# Side-chain swaps in a minibinder against a DUF1840 domain-containing protein

The target is a DUF1840 domain-containing protein: MLYKFKSQADSDLFMNQGPAERILAIIGKPAGPQGIIEPGDMAQAIAKLEAAVAAEGQADPSTATAAEPAATAPGGAQPITLHQRAWPFIQLLKRSLEADKPIVWGV

The starting minibinder is: QNISDNTIFNIPGIYMMFYKEGGKYKFQILMPRSLRTKENLERVLEILDMMEEHVKGKDKEALRDVKEDKKEFERILKKVSQ

Predicted complex (target, then binder):
Amino acid sequence: MLYKFKSQADSDLFMNQGPAERILAIIGKPAGPQGIIEPGDMAQAIAKLEAAVAAEGQADPSTATAAEPAATAPGGAQPITLHQRAWPFIQLLKRSLEADKPIVWGV
Amino acid sequence: QNISDNTIFNIPGIYMMFYKEGGKYKFQILMPRSLRTKENLERVLEILDMMEEHVKGKDKEALRDVKEDKKEFERILKKVSQ
């Protein structure tokens, strides 16, 4: 099952079920076929995701969440970091918060 | 370009990531609606074809997910091409 997160702030994010449900659990939203993240909840959601990224990256605390992930890895087998996996969702939240627009899925 | 187990594809303004985690393939696509041009959608579909071929015979769940995503982007491409 794919999650299709739709923001009225001009962005859609498509994710596999596993990664999507992990992110929703981190931000305290229930997994399911439908849902919404209201603008009023987005600052906390961003903070929770950024904290989770920082916790996973404690071996390199200088990489905590303030920066765009490193440029595209060449087409190699280089490991994908949690920051890279979470970055598109964090961008969706930040853009939606700035625009004061909800993120919805399943509808 | 050949695809590997961990690949990030960048089309200007669009973020596509394909990776293997715990023996399973995952992908993410962040796409602004304003960038749903015919050219961009065709490139996204080309990349999805590469993903499909890479996971075929390796991960049935990922194969199903890639095919589902291809159908969605094909639908969008038809609308833009009207």

All structures and effects on binding here are computed predictions, not measurements.

## I8V/N10H/D65G

Q: Please excuse the basic question, but what does I8V/N10H/D65G do to the binder's predicted affinity?

A: It lowers predicted affinity relative to the starting design, which remains the reference. Binder D65 hydrogen-bonds to target N16 and the M1 backbone, and glycine has no side chain to do so. Binder positions 8 and 10 make little or no contact, so D65G is the likeliest cause.

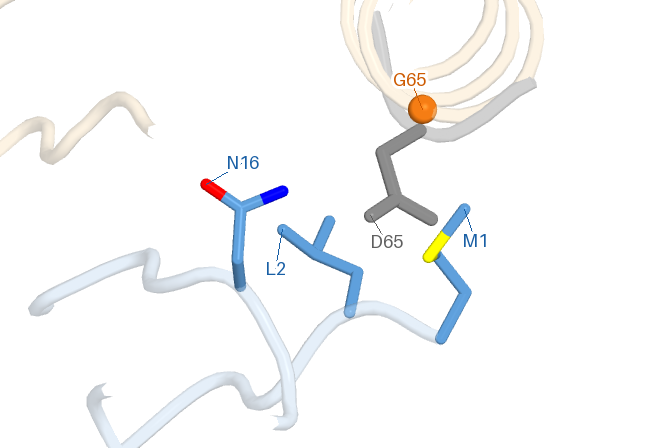
D65G beside target M1, L2 and N16, with the old side chain gray, the new residue orange and target residues blue. Throughout, dashed lines are the polar contacts of just the one model drawn; the discussion ignores those that don't recur across predictions.

## P32A/R33L/E68I

Q: Is P32A/R33L/E68I tolerated without loss of predicted affinity?

A: No, much of the predicted affinity is lost. Binder L33 cannot keep arginine's salt bridge to target D12, and its backbone pairing moves from target D10 to D12 as the pose shifts. Binder I68 also loses touch with target L2. The altered pairing may be costly, but no swap is isolated.

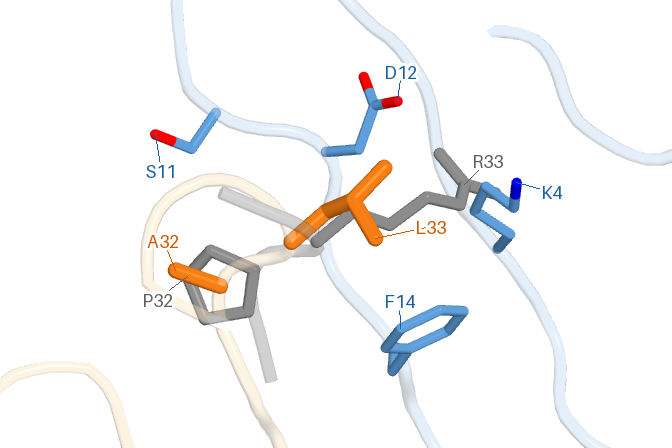
R33L and P32A near target K4, S11, D12 and F14, with the old binder overlaid on the new pose.

## E21D/Y25S/F27L

Q: Would E21D/Y25S/F27L be expected to disrupt binding?

A: Yes, predicted binding suffers severely, and no reliable complex emerges. In the reference, binder E21 forms salt bridges with target R22 and R85, while binder F27 rests against target L2 and N16. Smaller side chains may fall short of those partners.

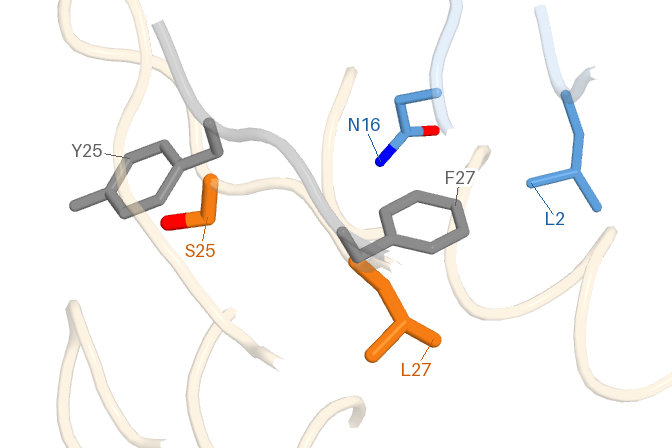
F27L and Y25S with target L2 and N16.

## K26G

Q: What does K26G do to modelled affinity?

A: It reduces modelled affinity. Binder K26 lies against target N16 and P19, whereas glycine only grazes N16. Binder F27, D65 and E68 lose contacts too, suggesting that, in this setting, removing the side chain loosens the surrounding patch.

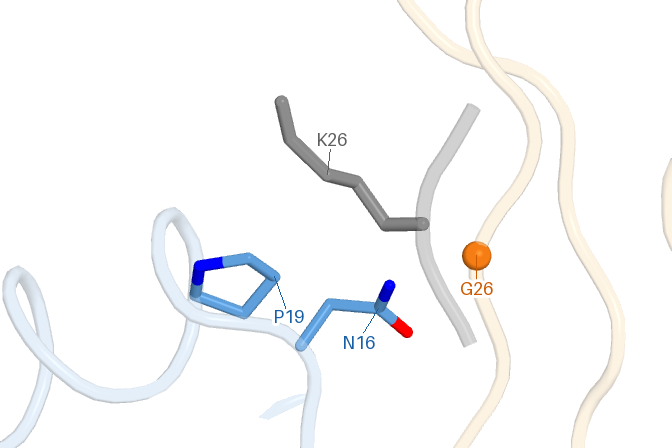
K26G with target N16 and P19.

## E72M

Q: Is E72M tolerated without loss of computed affinity?

A: Yes, computed affinity is about the same, and the reference keeps E72. Methionine gives up the salt bridge to target K4 but nestles against both K4 and F14. The charge therefore seems dispensable, perhaps because nonpolar contact compensates.

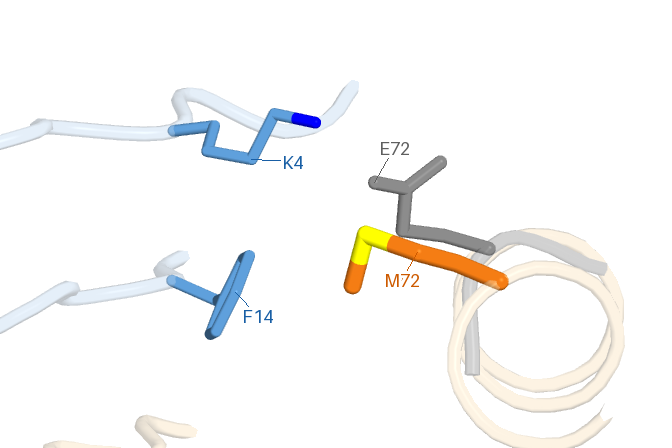
E72M with target K4 and F14.

## T7Y

Q: Would T7Y disrupt predicted binding?

A: No, predicted binding looks undisturbed, though the swap is not kept. Binder T7 has no consistent partner, while tyrosine reaches target A73 and P74. That alanine- and proline-rich stretch may be too flexible to reward added contact.

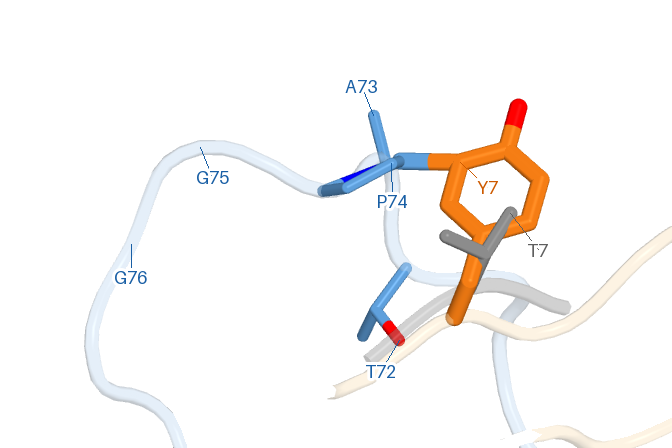
T7Y with target residues T72 through G76.

## E21D/I29F/L30H

Q: What does E21D/I29F/L30H do to predicted affinity?

A: Predicted affinity drops sharply, and the binder cannot be placed with confidence. In the reference, binder I29 pairs backbones with target F14, and binder L30 sits against target L13 and P88. Polar histidine may suit that nonpolar patch poorly, though bulkier F29 or shorter D21 could contribute.

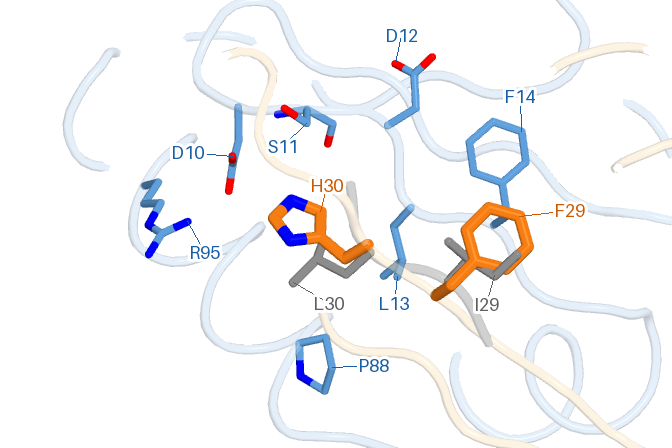
L30H and I29F with target residues including L13, F14 and P88.

## S4N/F27L/R33K

Q: Is S4N/F27L/R33K tolerated without loss of modelled affinity?

A: No, the modelled loss is large. Binder L27 still hydrogen-bonds to target N16 through its backbone, but the ring's packing against target L2 and N16 disappears. Binder K33, although positive, lacks the salt bridge to target D12. Either could matter, while binder N4 merely brushes target G75.

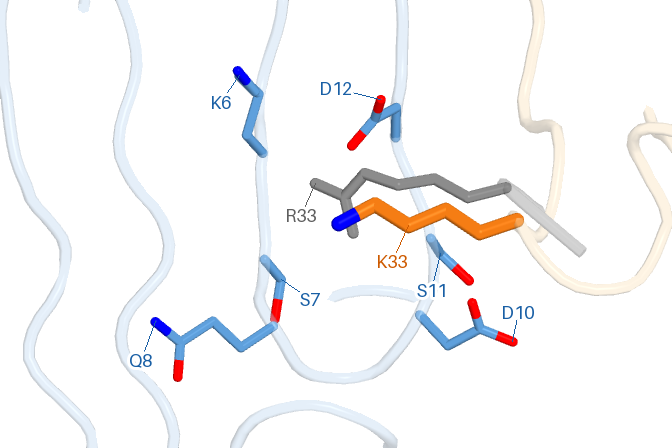
R33K with target residues including S7, D10 and D12.

## R33A

Q: Would R33A be expected to disrupt binding?

A: No, predicted binding is about unchanged, and R33 stays in the reference. Alanine loses the salt bridge to target D12 but preserves backbone pairing with target D10, while binder E68 and E72 gain salt bridges to target K4 and K6. Losing arginine alone thus seems insufficient to explain the variants containing R33L or R33K.

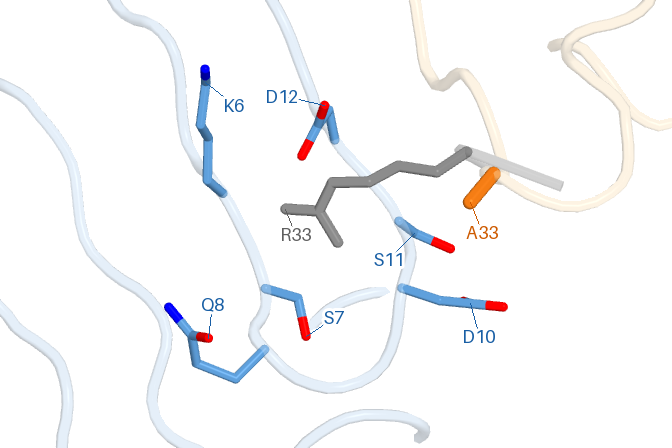
R33A with target residues including K6, D10 and D12.

## L30V

Q: What does L30V do to computed affinity?

A: It lowers computed affinity. Valine still touches target L13 and P88, so its own partners do not explain the drop. The shorter, beta-branched side chain may seat the binder less well, consistent with binder E21 losing its salt bridge to target R22.

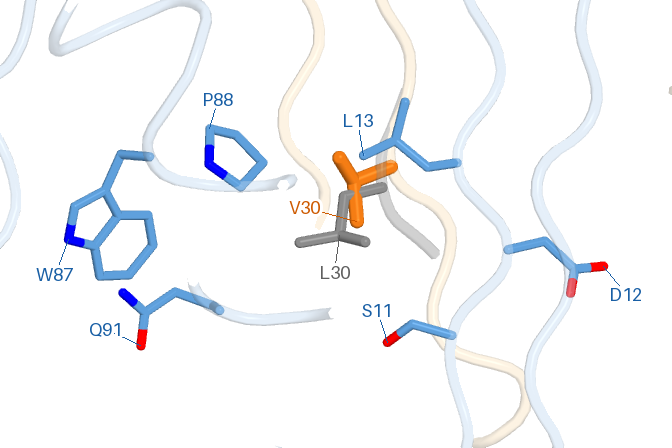
L30V with target residues including L13, W87 and P88.

## R36Y

Q: Is R36Y tolerated without loss of predicted affinity?

A: Yes, and predicted affinity even improves greatly, making this variant the reference. A hydrogen bond replaces the salt bridge to target D12, and binder E68 and E72 gain salt bridges to target K4 and K6. Those bridges also appear with R33A without benefit, so the gain more plausibly reflects how the rigid, uncharged tyrosine fits beside target D12.

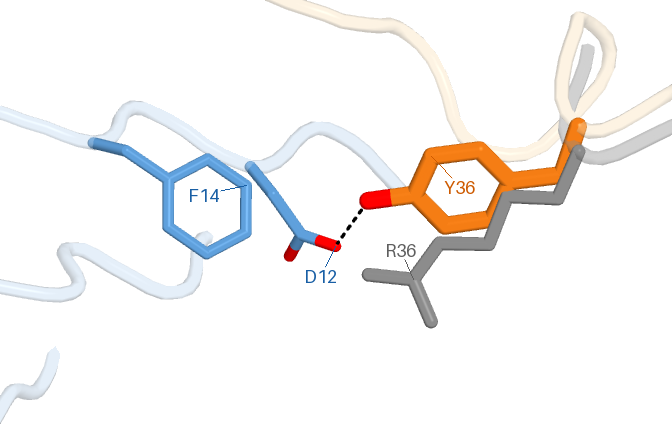
R36Y with target D12 and F14.

## Y15I/M31A/D65L

Q: Would Y15I/M31A/D65L disrupt modelled binding?

A: Yes, modelled binding is weaker than for the R36Y reference. Binder Y15 lies against target W87 and P88, whereas isoleucine touches target E68 instead. Binder L65 cannot keep the hydrogen bond to the target M1 backbone, though binder A31 retains backbone pairing with target D12. The missing ring and polar bond are both plausible causes.

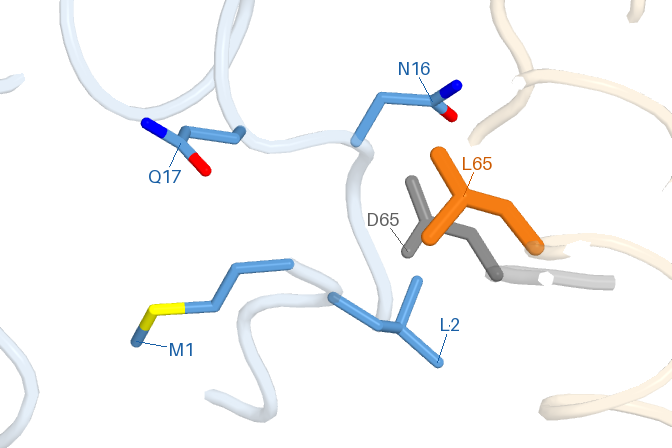
D65L with target M1, L2, N16 and Q17.

## M17R/I29L/D69L

Q: What does M17R/I29L/D69L do to predicted affinity?

A: It raises predicted affinity, and all three swaps join the reference. Binder R17 keeps contact with target Q84 but not R85, and binder L29 preserves pairing and packing with target F14. Binder L69 meets target L2 and F14, as aspartate does. Removing a charge from that greasy surface may help, but the credit cannot be divided.

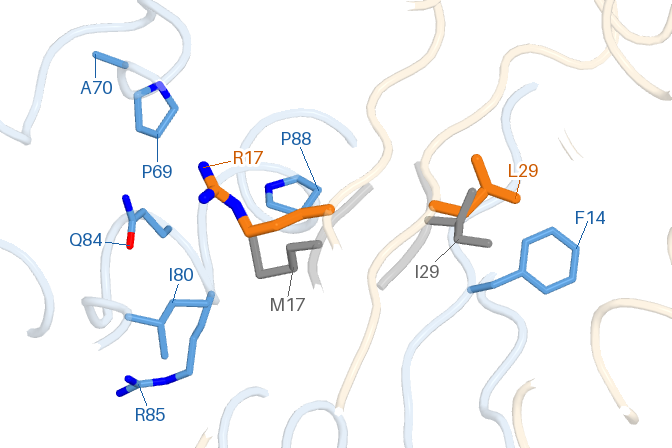
M17R and I29L with target residues including F14, Q84 and R85.

## L30Y/R33L/L69E

Q: Is L30Y/R33L/L69E tolerated without loss of computed affinity?

A: No, computed affinity falls steeply, and the bound arrangement becomes uncertain. Tyrosine may crowd the space binder L30 fills among target L13, P88 and L92. R33L removes the charge facing target D10 and D12, while L69E returns one to the position facing target L2 and F14. Any of these could contribute.

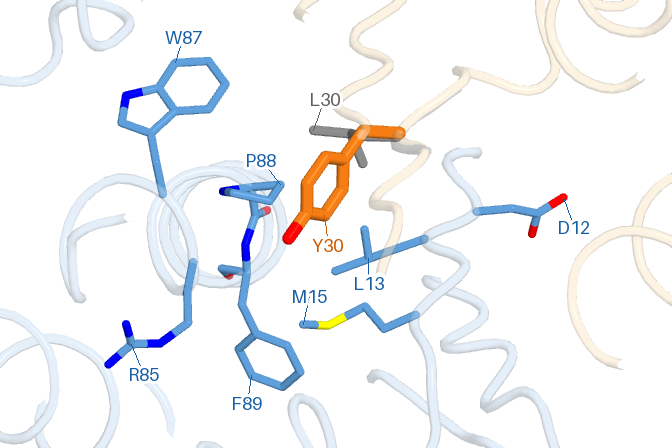
L30Y overlaid on the earlier design's pose, with target residues including L13, M15 and P88.

## N6E/L29F/L30K

Q: Would N6E/L29F/L30K be expected to disrupt binding?

A: Yes, predicted binding is badly disrupted. Binder K30 leaves the nonpolar patch for a salt bridge with target D10, ending up near the like-charged target R95. That looks a poor exchange, although binder E6 also loses the hydrogen bond to target Q84. Binder F29 keeps its hold on target F14.

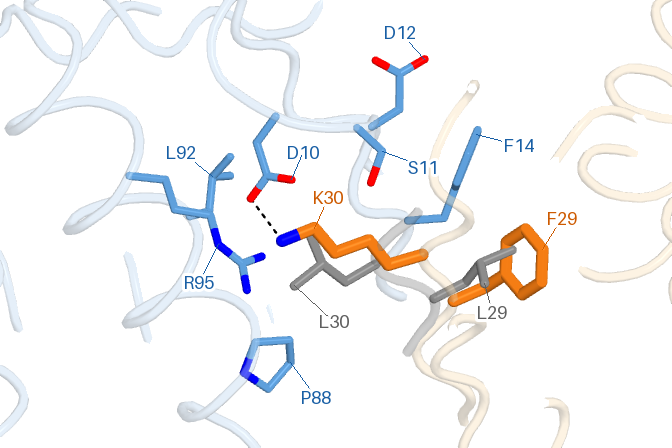
L30K and L29F with target residues including D10, F14, P88 and R95.

## K26G/Q28A/F73I

Q: What does K26G/Q28A/F73I do to modelled affinity?

A: It raises modelled affinity, so this variant becomes the reference. Yet each swap sheds contact: binder G26 only skims target N16 and P19, binder A28 loses hydrogen bonds to the target Q84 and R85 backbones, and binder I73 leaves target F14.

Meanwhile, binder Y19 and E21 settle against target R85, and the binder Y25 backbone bonds to target N16. Smaller side chains may let their neighbours approach more closely. Since K26G alone is unfavorable in the starting design, its effect either depends on context or is outweighed here.

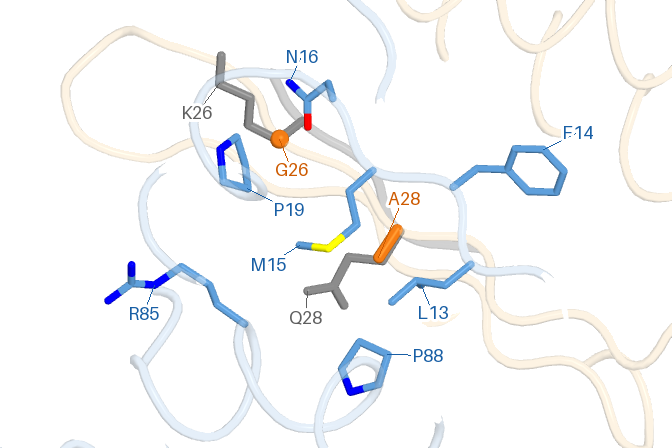
Q28A and K26G with target residues including N16, P19, R85 and P88.

## R17L/Y19A/F27S

Q: Is R17L/Y19A/F27S tolerated without loss of predicted affinity?

A: No, predicted affinity falls heavily. Binder A19 keeps contact with target I80 but loses P19 and R85. Binder S27 hydrogen-bonds to target N16 but no longer covers L2. The new polar bonds, and binder L17 resting on target I80 and R85, apparently cannot make up for the missing aromatic rings.

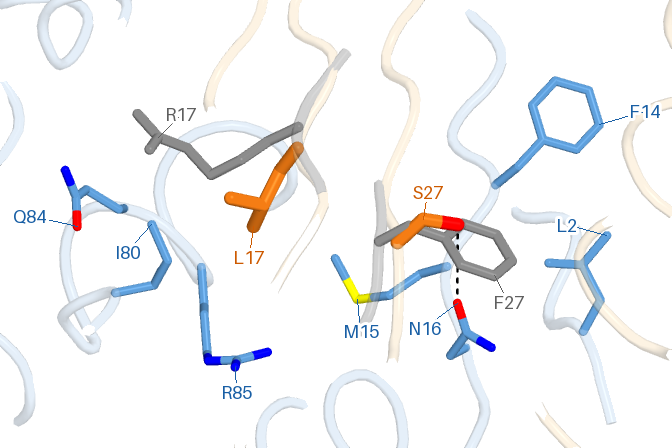
F27S and R17L with target residues including L2, N16, I80 and R85.

## S4P/R17V/L29I

Q: Would S4P/R17V/L29I disrupt computed binding?

A: Yes, computed binding weakens, and the reference stands. Binder V17 touches target I80 instead of Q84, and binder I29 keeps backbone pairing with target F14 but loses the packing. Binder position 4 hardly engages either way. This hints that R17, L29 or both are useful here.

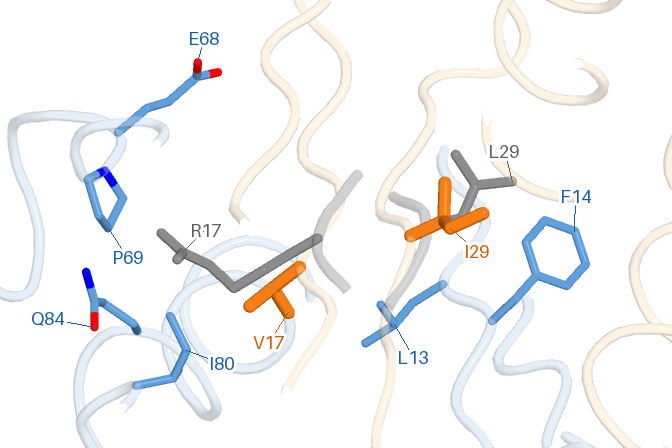
L29I and R17V with target residues including F14, I80 and Q84.

## R36Y/M17R/I29L/D69L/K26G/Q28A/F73I

The best design carries these seven swaps. Its interface is confidently modelled, and it is predicted to bind far better than the starting design.

Its sequence is: QNISDNTIFNIPGIYMRFYKEGGKYGFALLMPRSLYTKENLERVLEILDMMEEHVKGKDKEALRDVKELKKEIERILKKVSQ

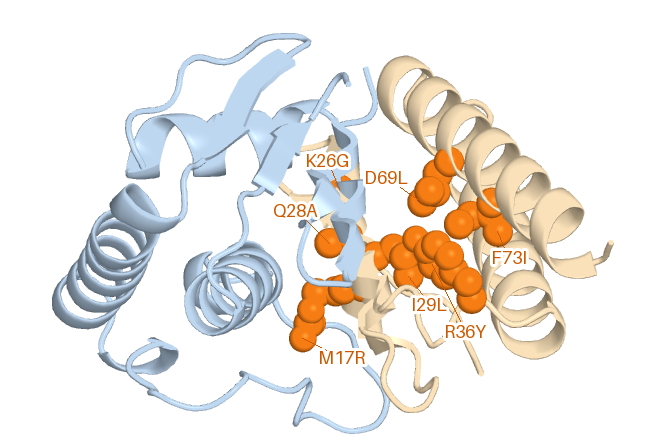
The whole final complex, with the target pale blue, the binder pale orange and side chains that differ from the start as orange spheres.

Q: What does this target want from a binder?

A: The predictions favor a binder strand and adjoining loop whose backbone, at positions 27, 29, 31 and 33, hydrogen-bonds to target N16, F14, D12 and D10 respectively. Leucine suits binder position 30, against target L13 and P88, where even valine does worse. Tyrosine at binder position 36, facing target D12, is the only gain traced to a single swap.

Evidence from combined swaps is less certain. It favors binder aromatics at position 15 against target W87 and P88, at 19 against target P19, I80 and R85, and at 27 against target L2 and N16. It also supports binder leucines at 29 and 69 over target F14, binder R17 beside target Q84, binder E21 opposite target R22 and R85, and binder D65 bonding to the target's N-terminal backbone. Smaller residues at binder positions 26, 28 and 73 help as a set.

The predictions argue against polar or charged side chains at binder position 30, stripping the rings from 15, 19 and 27, and shifting the backbone pairing. Extra contacts are not automatically useful: reaching target A73 and P74 brings no clear predicted gain, and the salt bridges of binder R33 and E72 each appear replaceable.